Changing a minibinder against a UPF0033 domain protein

The starting design is a helical minibinder of 92 residues, set against a UPF0033 domain-containing protein from Actinomycetota.

Target sequence: MATELDCRGKRCPLPIIELSKKIKESELGQEVLLLSDDPATAADLTAWARMTGNEFKVISTDNFLITKSN

Starting binder sequence: PITEKEVKEFLKEMRKAMKESKSAEELFKEFEKILKKFPDLSSELSDFFKNYIEEMLEFDSKEYEDDIEEWGKILVAIFKDRLEKALKEQNQ

Co-folded model of the target and the binder:
Amino acid sequence: MATELDCRGKRCPLPIIELSKKIKESELGQEVLLLSDDPATAADLTAWARMTGNEFKVISTDNFLITKSN
Amino acid sequence: PITEKEVKEFLKEMRKAMKESKSAEELFKEFEKILKKFPDLSSELSDFFKNYIEEMLEFDSKEYEDDIEEWGKILVAIFKDRLEKALKEQNQ
Repeated sequence: MATELDCRGKRCPLPIIELSKKIKESELGQEVLLLSDDPATAADLTAWARMTGNEFKVISTDNFLITKSN
Repeated sequence: PITEKEVKEFLKEMRKAMKESKSAEELFKEFEKILKKFPDLSSELSDFFKNYIEEMLEFDSKEYEDDIEEWGKILVAIFKDRLEKALKEQNQ
């Protein structure tokens, strides 16, 4: 259902850059599950989501669900 | 300590570099220069951004042409958010 993108072990901004590339390739409504353990991920993802008009939810520790809405 | 004026000038220079640069190499060289001009802001960002920019200066030209504007936008958005948070915390 959601496409998984595993960026654990990578430091920011790299998980956000990879996420953005994946979302650009995706169709509207498609979901990406981002796995990232860098402590800055949530903050940087918030900035990215605000800039792009996409949304995300924190599913659990180190797990973020992004839905392409723009 | 950092100031709102300094953050505004930094972001202005970063956005100008995005508009004027014609290649990923040029853009990331300008970002590196701007980070060096604002050392107190650079300390609020991380050494990882500096290292990442250096690595991107060596990437394959074929891959960067489609993504250069997007990568610049992502980095600037992250810089803005981190610096605005630092200003808010500093003013408490």

The binder sits on the target mainly through its third and fourth helices. Binder F48, Y52, W71, I74, L75 and I78 cover a largely nonpolar patch formed by target P13, I16, I17 and W48. Around it, binder D67, D81 and R82 make salt bridges with target K24, R50 and D44, respectively. All structures and binding outcomes here come from a prediction model, not from measurement.

We begin with I74->Y, in the binder's fourth helix, where isoleucine rests against target I17 and W48. The variant ranks far lower than the starting design. The model cannot place it reliably, so there are no new contacts to read. A long, rigid ring with a polar tip may simply not fit this nonpolar spot.

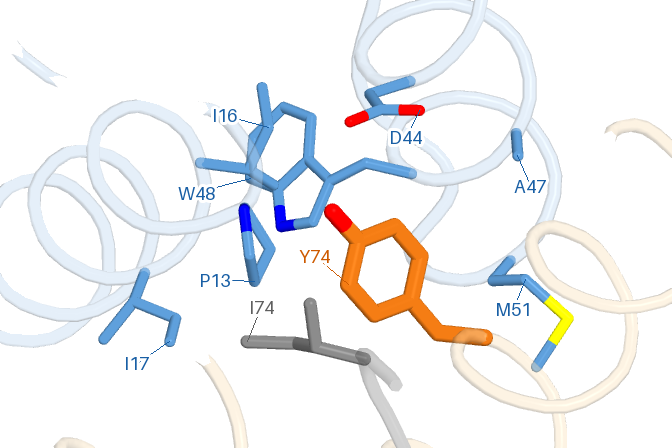
I74->Y near target I16, I17 and W48, with the old side chain in gray, the new one in orange and target residues in blue. Dashes in these pictures mark polar contacts in a single prediction; some don't hold up in repeat predictions, and the text doesn't count them.

The next variant combines I78->V and K85->L in the same helix. I78 lies against target I16 and D44, while K85 only grazes target A43. Predicted affinity falls sharply, and again the binder's placement is uncertain. Valine is shorter than isoleucine and might leave a gap, but the effects of the two changes cannot be separated.

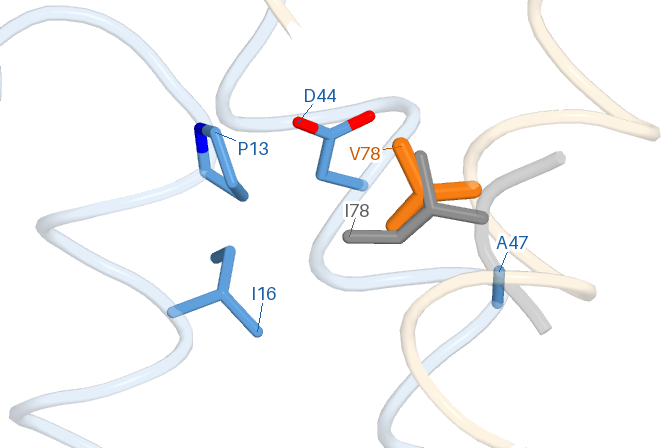
I78->V beside target P13, I16, D44 and A47.

S46->R, E70->D and K80->R come together. Binder S46 and K80 have no lasting contact with the target, and E70, in the fourth helix, hydrogen bonds to target S20. This variant ranks higher and becomes the current lead, carrying all three changes forward. Neither arginine engages the target, but D70 forms a salt bridge with target K24, replacing the one from binder D67. Binder Y52 also gains contact with target C12 and D44, including a hydrogen bond to the latter. These rearrangements may help, though no single change can claim the credit.

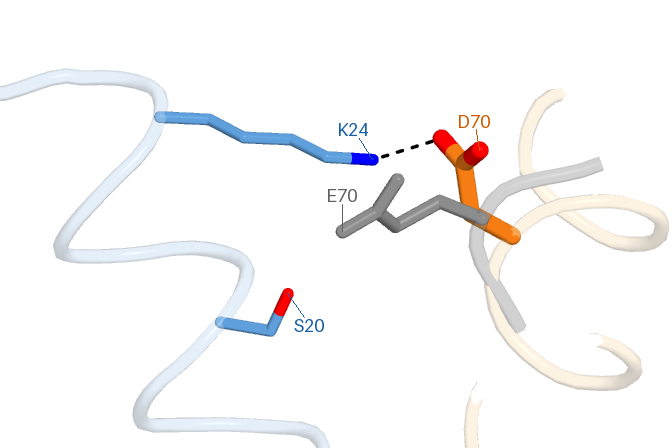
E70->D with target S20 and K24.

In the third helix, M56->I replaces a methionine that touches target P13 and I17 in the current lead. The change is expected to reduce affinity greatly. Isoleucine makes no consistent target contact, and binder Y52 no longer nestles against target D44. Methionine's long, flexible chain probably reaches a surface that a shorter, branched one cannot.

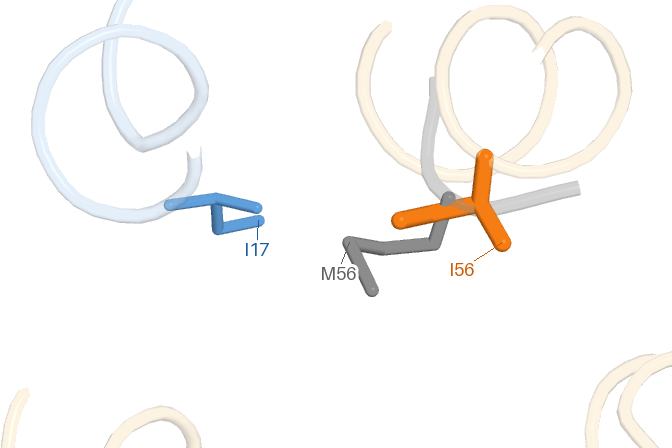
M56->I near target I17, with the old binder laid onto the new pose.

D70->V puts a nonpolar side chain in place of the aspartate paired with target K24. The variant ranks lower. Valine only brushes target T52, and the fourth helix's contacts shift: binder W71 gains target I16 and S20, while I74 loses target I17 and D81 loses target A47. The charge pair may help hold this helix in register.

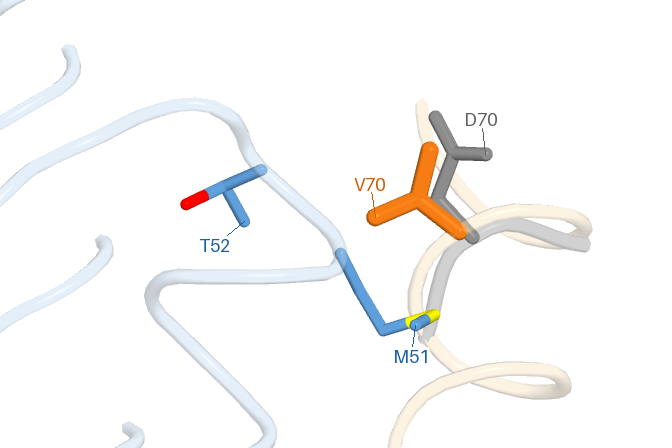
D70->V with target M51 and T52, the old binder laid onto the new pose.

Farther along that helix, D81->Q changes a residue that sits against target A47 and forms a salt bridge with target R50. Predicted affinity falls steeply. Glutamine hydrogen bonds to the backbone of target A43, but the salt bridge is gone, as are the contacts of binder E55 with target R11 and binder M56 with target P13. In this setting, the new hydrogen bond apparently cannot make up for those losses.

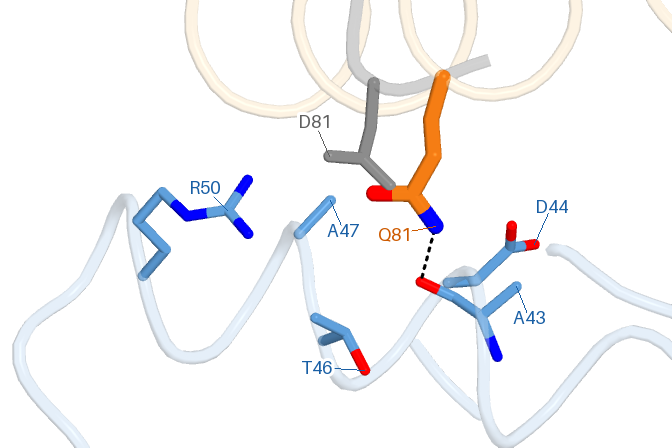
D81->Q among target A43, A47 and R50.

M56->Y returns to the methionine lying over target P13 and I17. This variant ranks below the current lead. Tyrosine finds no stable contact, and binder Y52 leaves target C12 and D44 for target I17. Both a branched and an aromatic replacement have now lost this contact, suggesting that methionine's flexible shape matters more than nonpolar bulk.

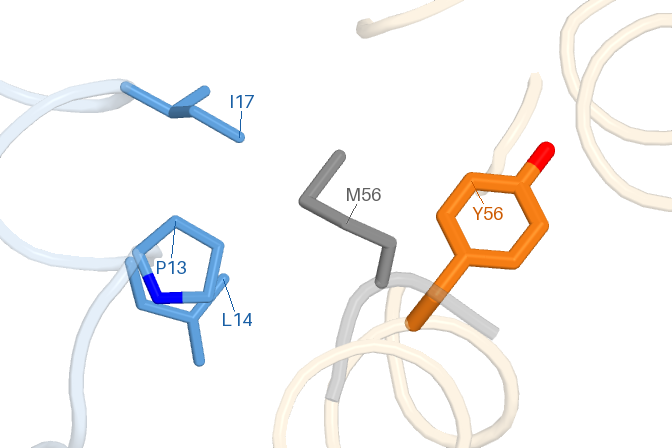
M56->Y near target P13, L14 and I17.

Next door, E55->R reverses the charge of a glutamate that lies along target R11 and forms a salt bridge with it. The change is expected to enhance affinity, and it enters the current lead. R55 still lies along R11, despite their like charges, and adds a hydrogen bond to the backbone of target C12. Arginine's reach and hydrogen-bonding tip seem to outweigh the repulsion, a reminder that charge alone is a poor guide.

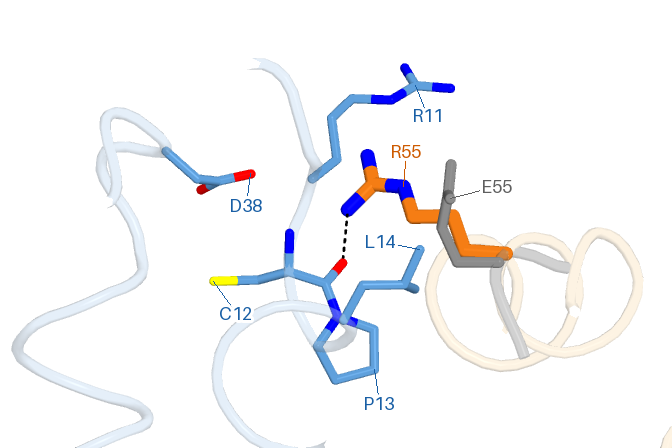
E55->R beside target R11, C12 and P13.

W71->I shrinks a fourth-helix side chain that rests on target I17. Predicted affinity rises, so isoleucine is carried forward. It keeps the I17 contact, while salt bridges from binder E63 to target K21 and from binder E84 to target R50 disappear. The contacts do not explain the gain, though a compact side chain may sit more easily here.

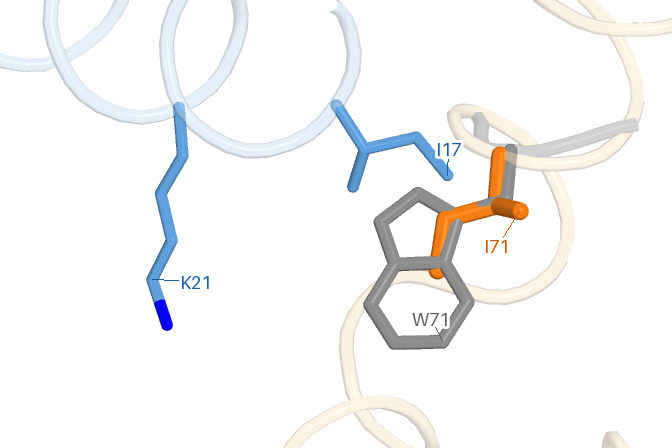
W71->I with target I17 and K21.

In the loop after the third helix, F59->Y adds a hydroxyl to a ring that touches target L14. The variant ranks about level with the current lead, which keeps phenylalanine. Tyrosine makes the same contact, so the ring probably does the work.

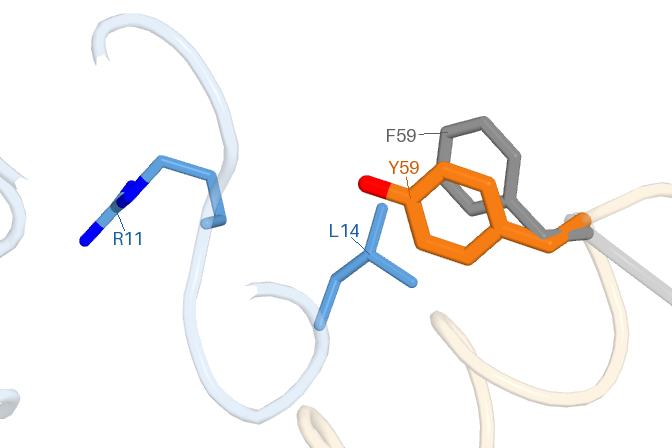
F59->Y near target R11 and L14.

I78->L moves the branch point of a side chain that now leans on target D44. Predicted affinity is essentially unchanged, and isoleucine stays. Leucine also meets D44. Elsewhere, binder E84 regains its salt bridge with target R50, while binder I74 loses target I16. The position appears to accept either aliphatic residue of this size.

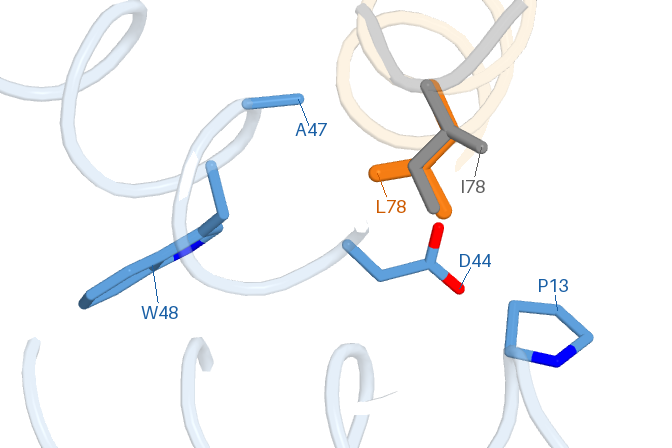
I78->L among target P13, D44, A47 and W48.

R55->D places a short acid where arginine lies along target R11 and bonds to the backbone of target C12. The variant ranks lower. Aspartate makes only a glancing contact with C12 and no salt bridge with R11. Its charge should suit that arginine, but it is likely too short, and it cannot donate the backbone hydrogen bond.

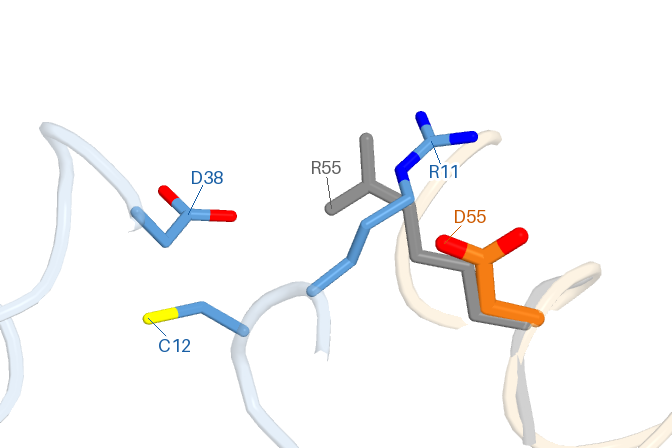
R55->D with target R11, C12 and D38.

Another variant pairs R55->K with I78->F, changing the arginine at target R11 and C12 and the isoleucine at target D44. Together they are expected to reduce affinity. Lysine stays against R11 but lacks the bond to C12. Phenylalanine spreads across target P13, I16, D44 and A47, while binder I74 loses I16. The missing hydrogen bond, crowding by the ring, or both could be responsible. Touching more of the target does not guarantee a better design.

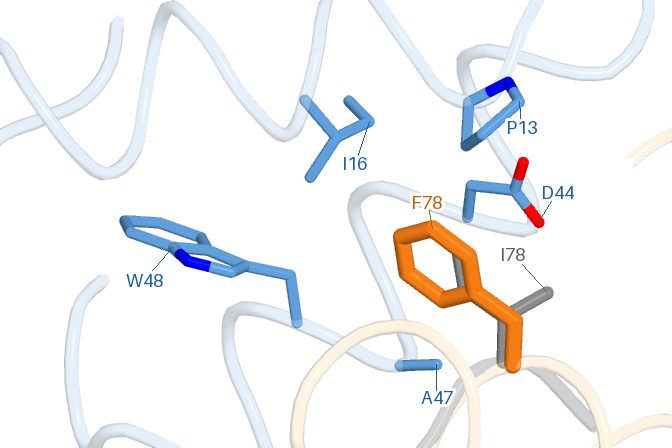
I78->F among target P13, I16, D44 and A47.

L75->F and D81->Q are made together in the fourth helix. L75 touches target P13, and D81 contacts target A47 and pairs with target R50. The variant ranks higher, and both changes join the current lead. F75 sits against P13, although binder M56 loses that contact. Q81 hydrogen bonds to the backbone of target A43 and A47 and lies against target T46 and A47. Binder E84 now pairs with R50, which also has the like-charged binder R80 nearby.

Recall that D81->Q alone ranked far lower in an earlier lead. Glutamine may be better seated here, with E84 taking over the salt bridge. But positions 55 and 71 have also changed since then, and F75 is never tried alone, so the gain belongs to the pair in this setting.

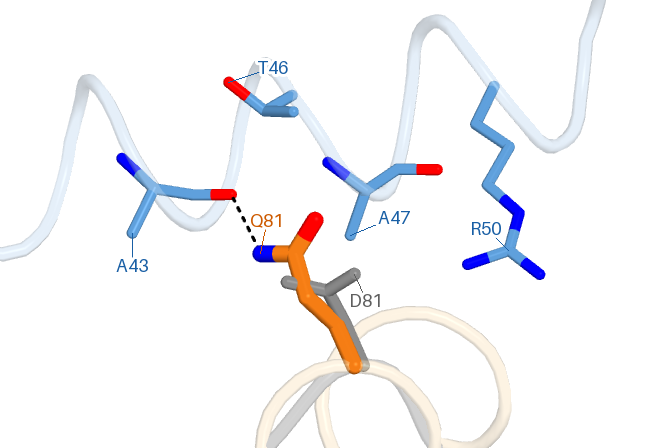
D81->Q with target A43, T46, A47 and R50.

K19->R, N51->A and F59->Y follow as a group. Binder K19, in the first helix, and N51, in the third, do not regularly meet the target, while F59 touches target L14. Predicted affinity holds about steady, and none is adopted. R19 and A51 remain out of contact, Y59 stays on L14, and binder Q81 loses target T46. With so little altered at the interface, a level result makes sense.

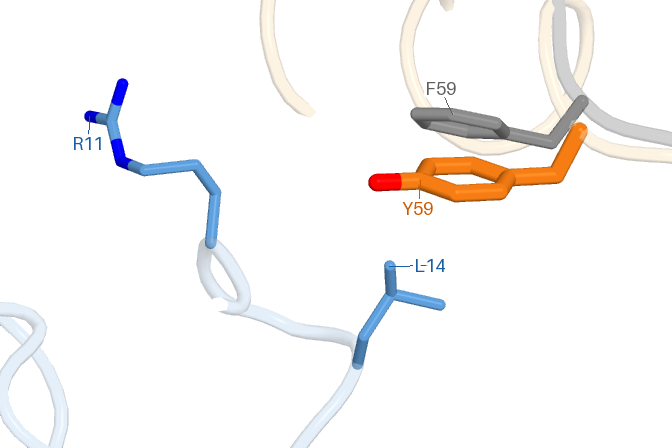
F59->Y, from the three-change variant, beside target R11 and L14.

F59->Y is then made alone in the current lead, again at the ring touching target L14. The ranking hardly moves, and F59 remains. Tyrosine keeps L14, and binder Q81 again loses target T46. This suggests that the two companion changes were not masking a benefit from the hydroxyl.

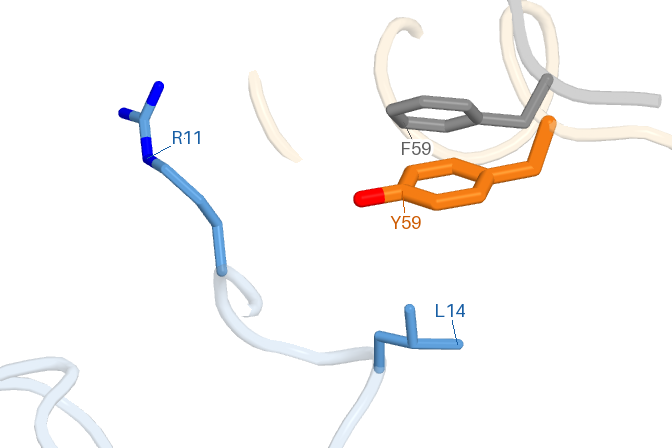
The single change F59->Y near target R11 and L14.

Y52->V removes a third-helix ring that contacts target C12, P13 and D44 and hydrogen bonds to D44. Predicted affinity falls. Valine still touches C12 and P13 but no longer reaches D44, which forms a salt bridge with binder R82 instead. Tyrosine probably suits this site because its ring covers the target loop while its hydroxyl reaches the acid.

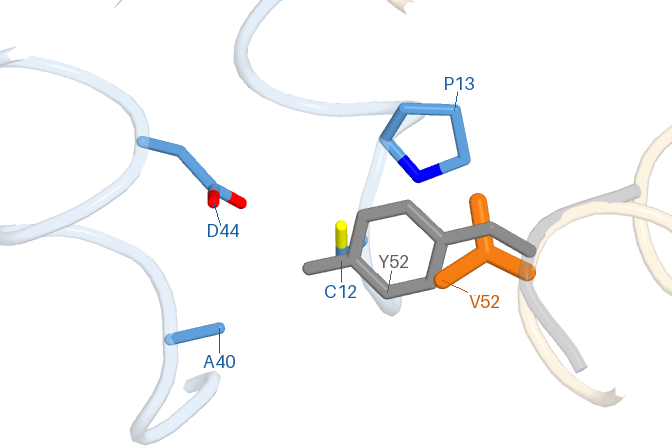
Y52->V among target C12, P13, A40 and D44.

K5->R changes a first-helix lysine that has no regular contact with the target. The variant ranks about the same, and lysine stays. Arginine does not engage the target either, as expected for a conservative swap away from the interface.

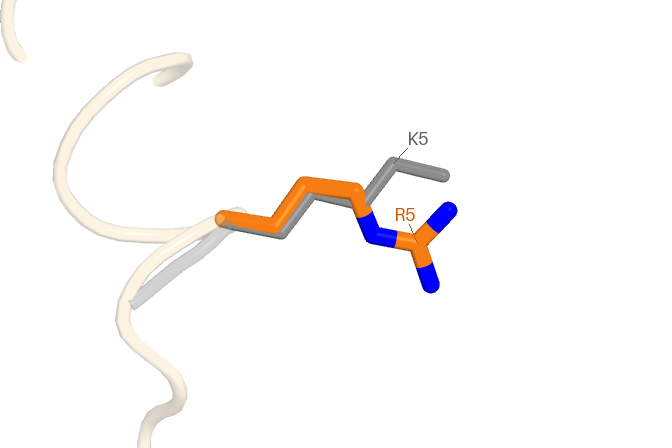
K5->R, with no target residue close enough to be drawn.

The best design overall is the lead reached with L75->F and D81->Q, which also carries S46->R, E55->R, E70->D, W71->I and K80->R. It ranks far higher than the starting design, and its interface is predicted with confidence.

Final binder sequence: PITEKEVKEFLKEMRKAMKESKSAEELFKEFEKILKKFPDLSSELRDFFKNYIERMLEFDSKEYEDDIEDIGKIFVAIFRQRLEKALKEQNQ

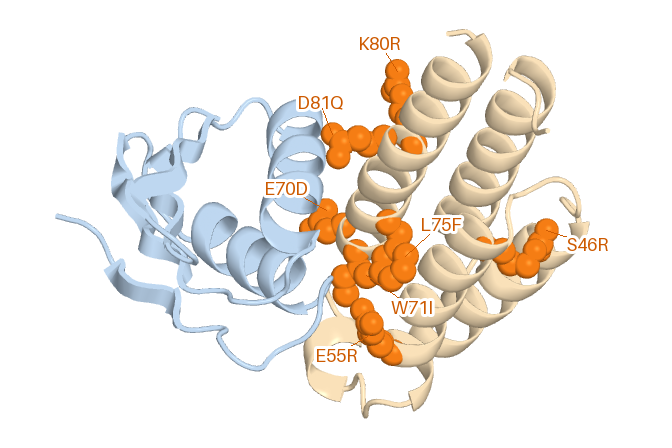
The whole final complex, with the target in pale blue, the binder in pale orange and side chains that differ from the start as orange spheres.

For this target, the predictions favor well-fitted nonpolar side chains over target P13, L14, I16 and I17. On the binder, that means flexible methionine at 56, isoleucine at 71 and 74, and either phenylalanine or tyrosine at 59. At 78, beside target D44, isoleucine and leucine do about equally well. Binder K73 and A77 extend the interface over target M51.

Around that core, the predictions favor polar groups with the right reach: binder Y52 to target D44, binder R55 to the backbone of target C12, and an acid at binder 70 for target K24. Binder F75 and Q81 are supported only as a pair, with binder E84 meeting target R50.

The predictions argue against tyrosine at binder 74, isoleucine or tyrosine at 56, valine at 52 or 70, and aspartate at 55. Valine or phenylalanine at 78 and lysine at 55 are suspect, though each was tried only alongside another change. Glutamine at 81 should not be assumed to help without its surrounding residues.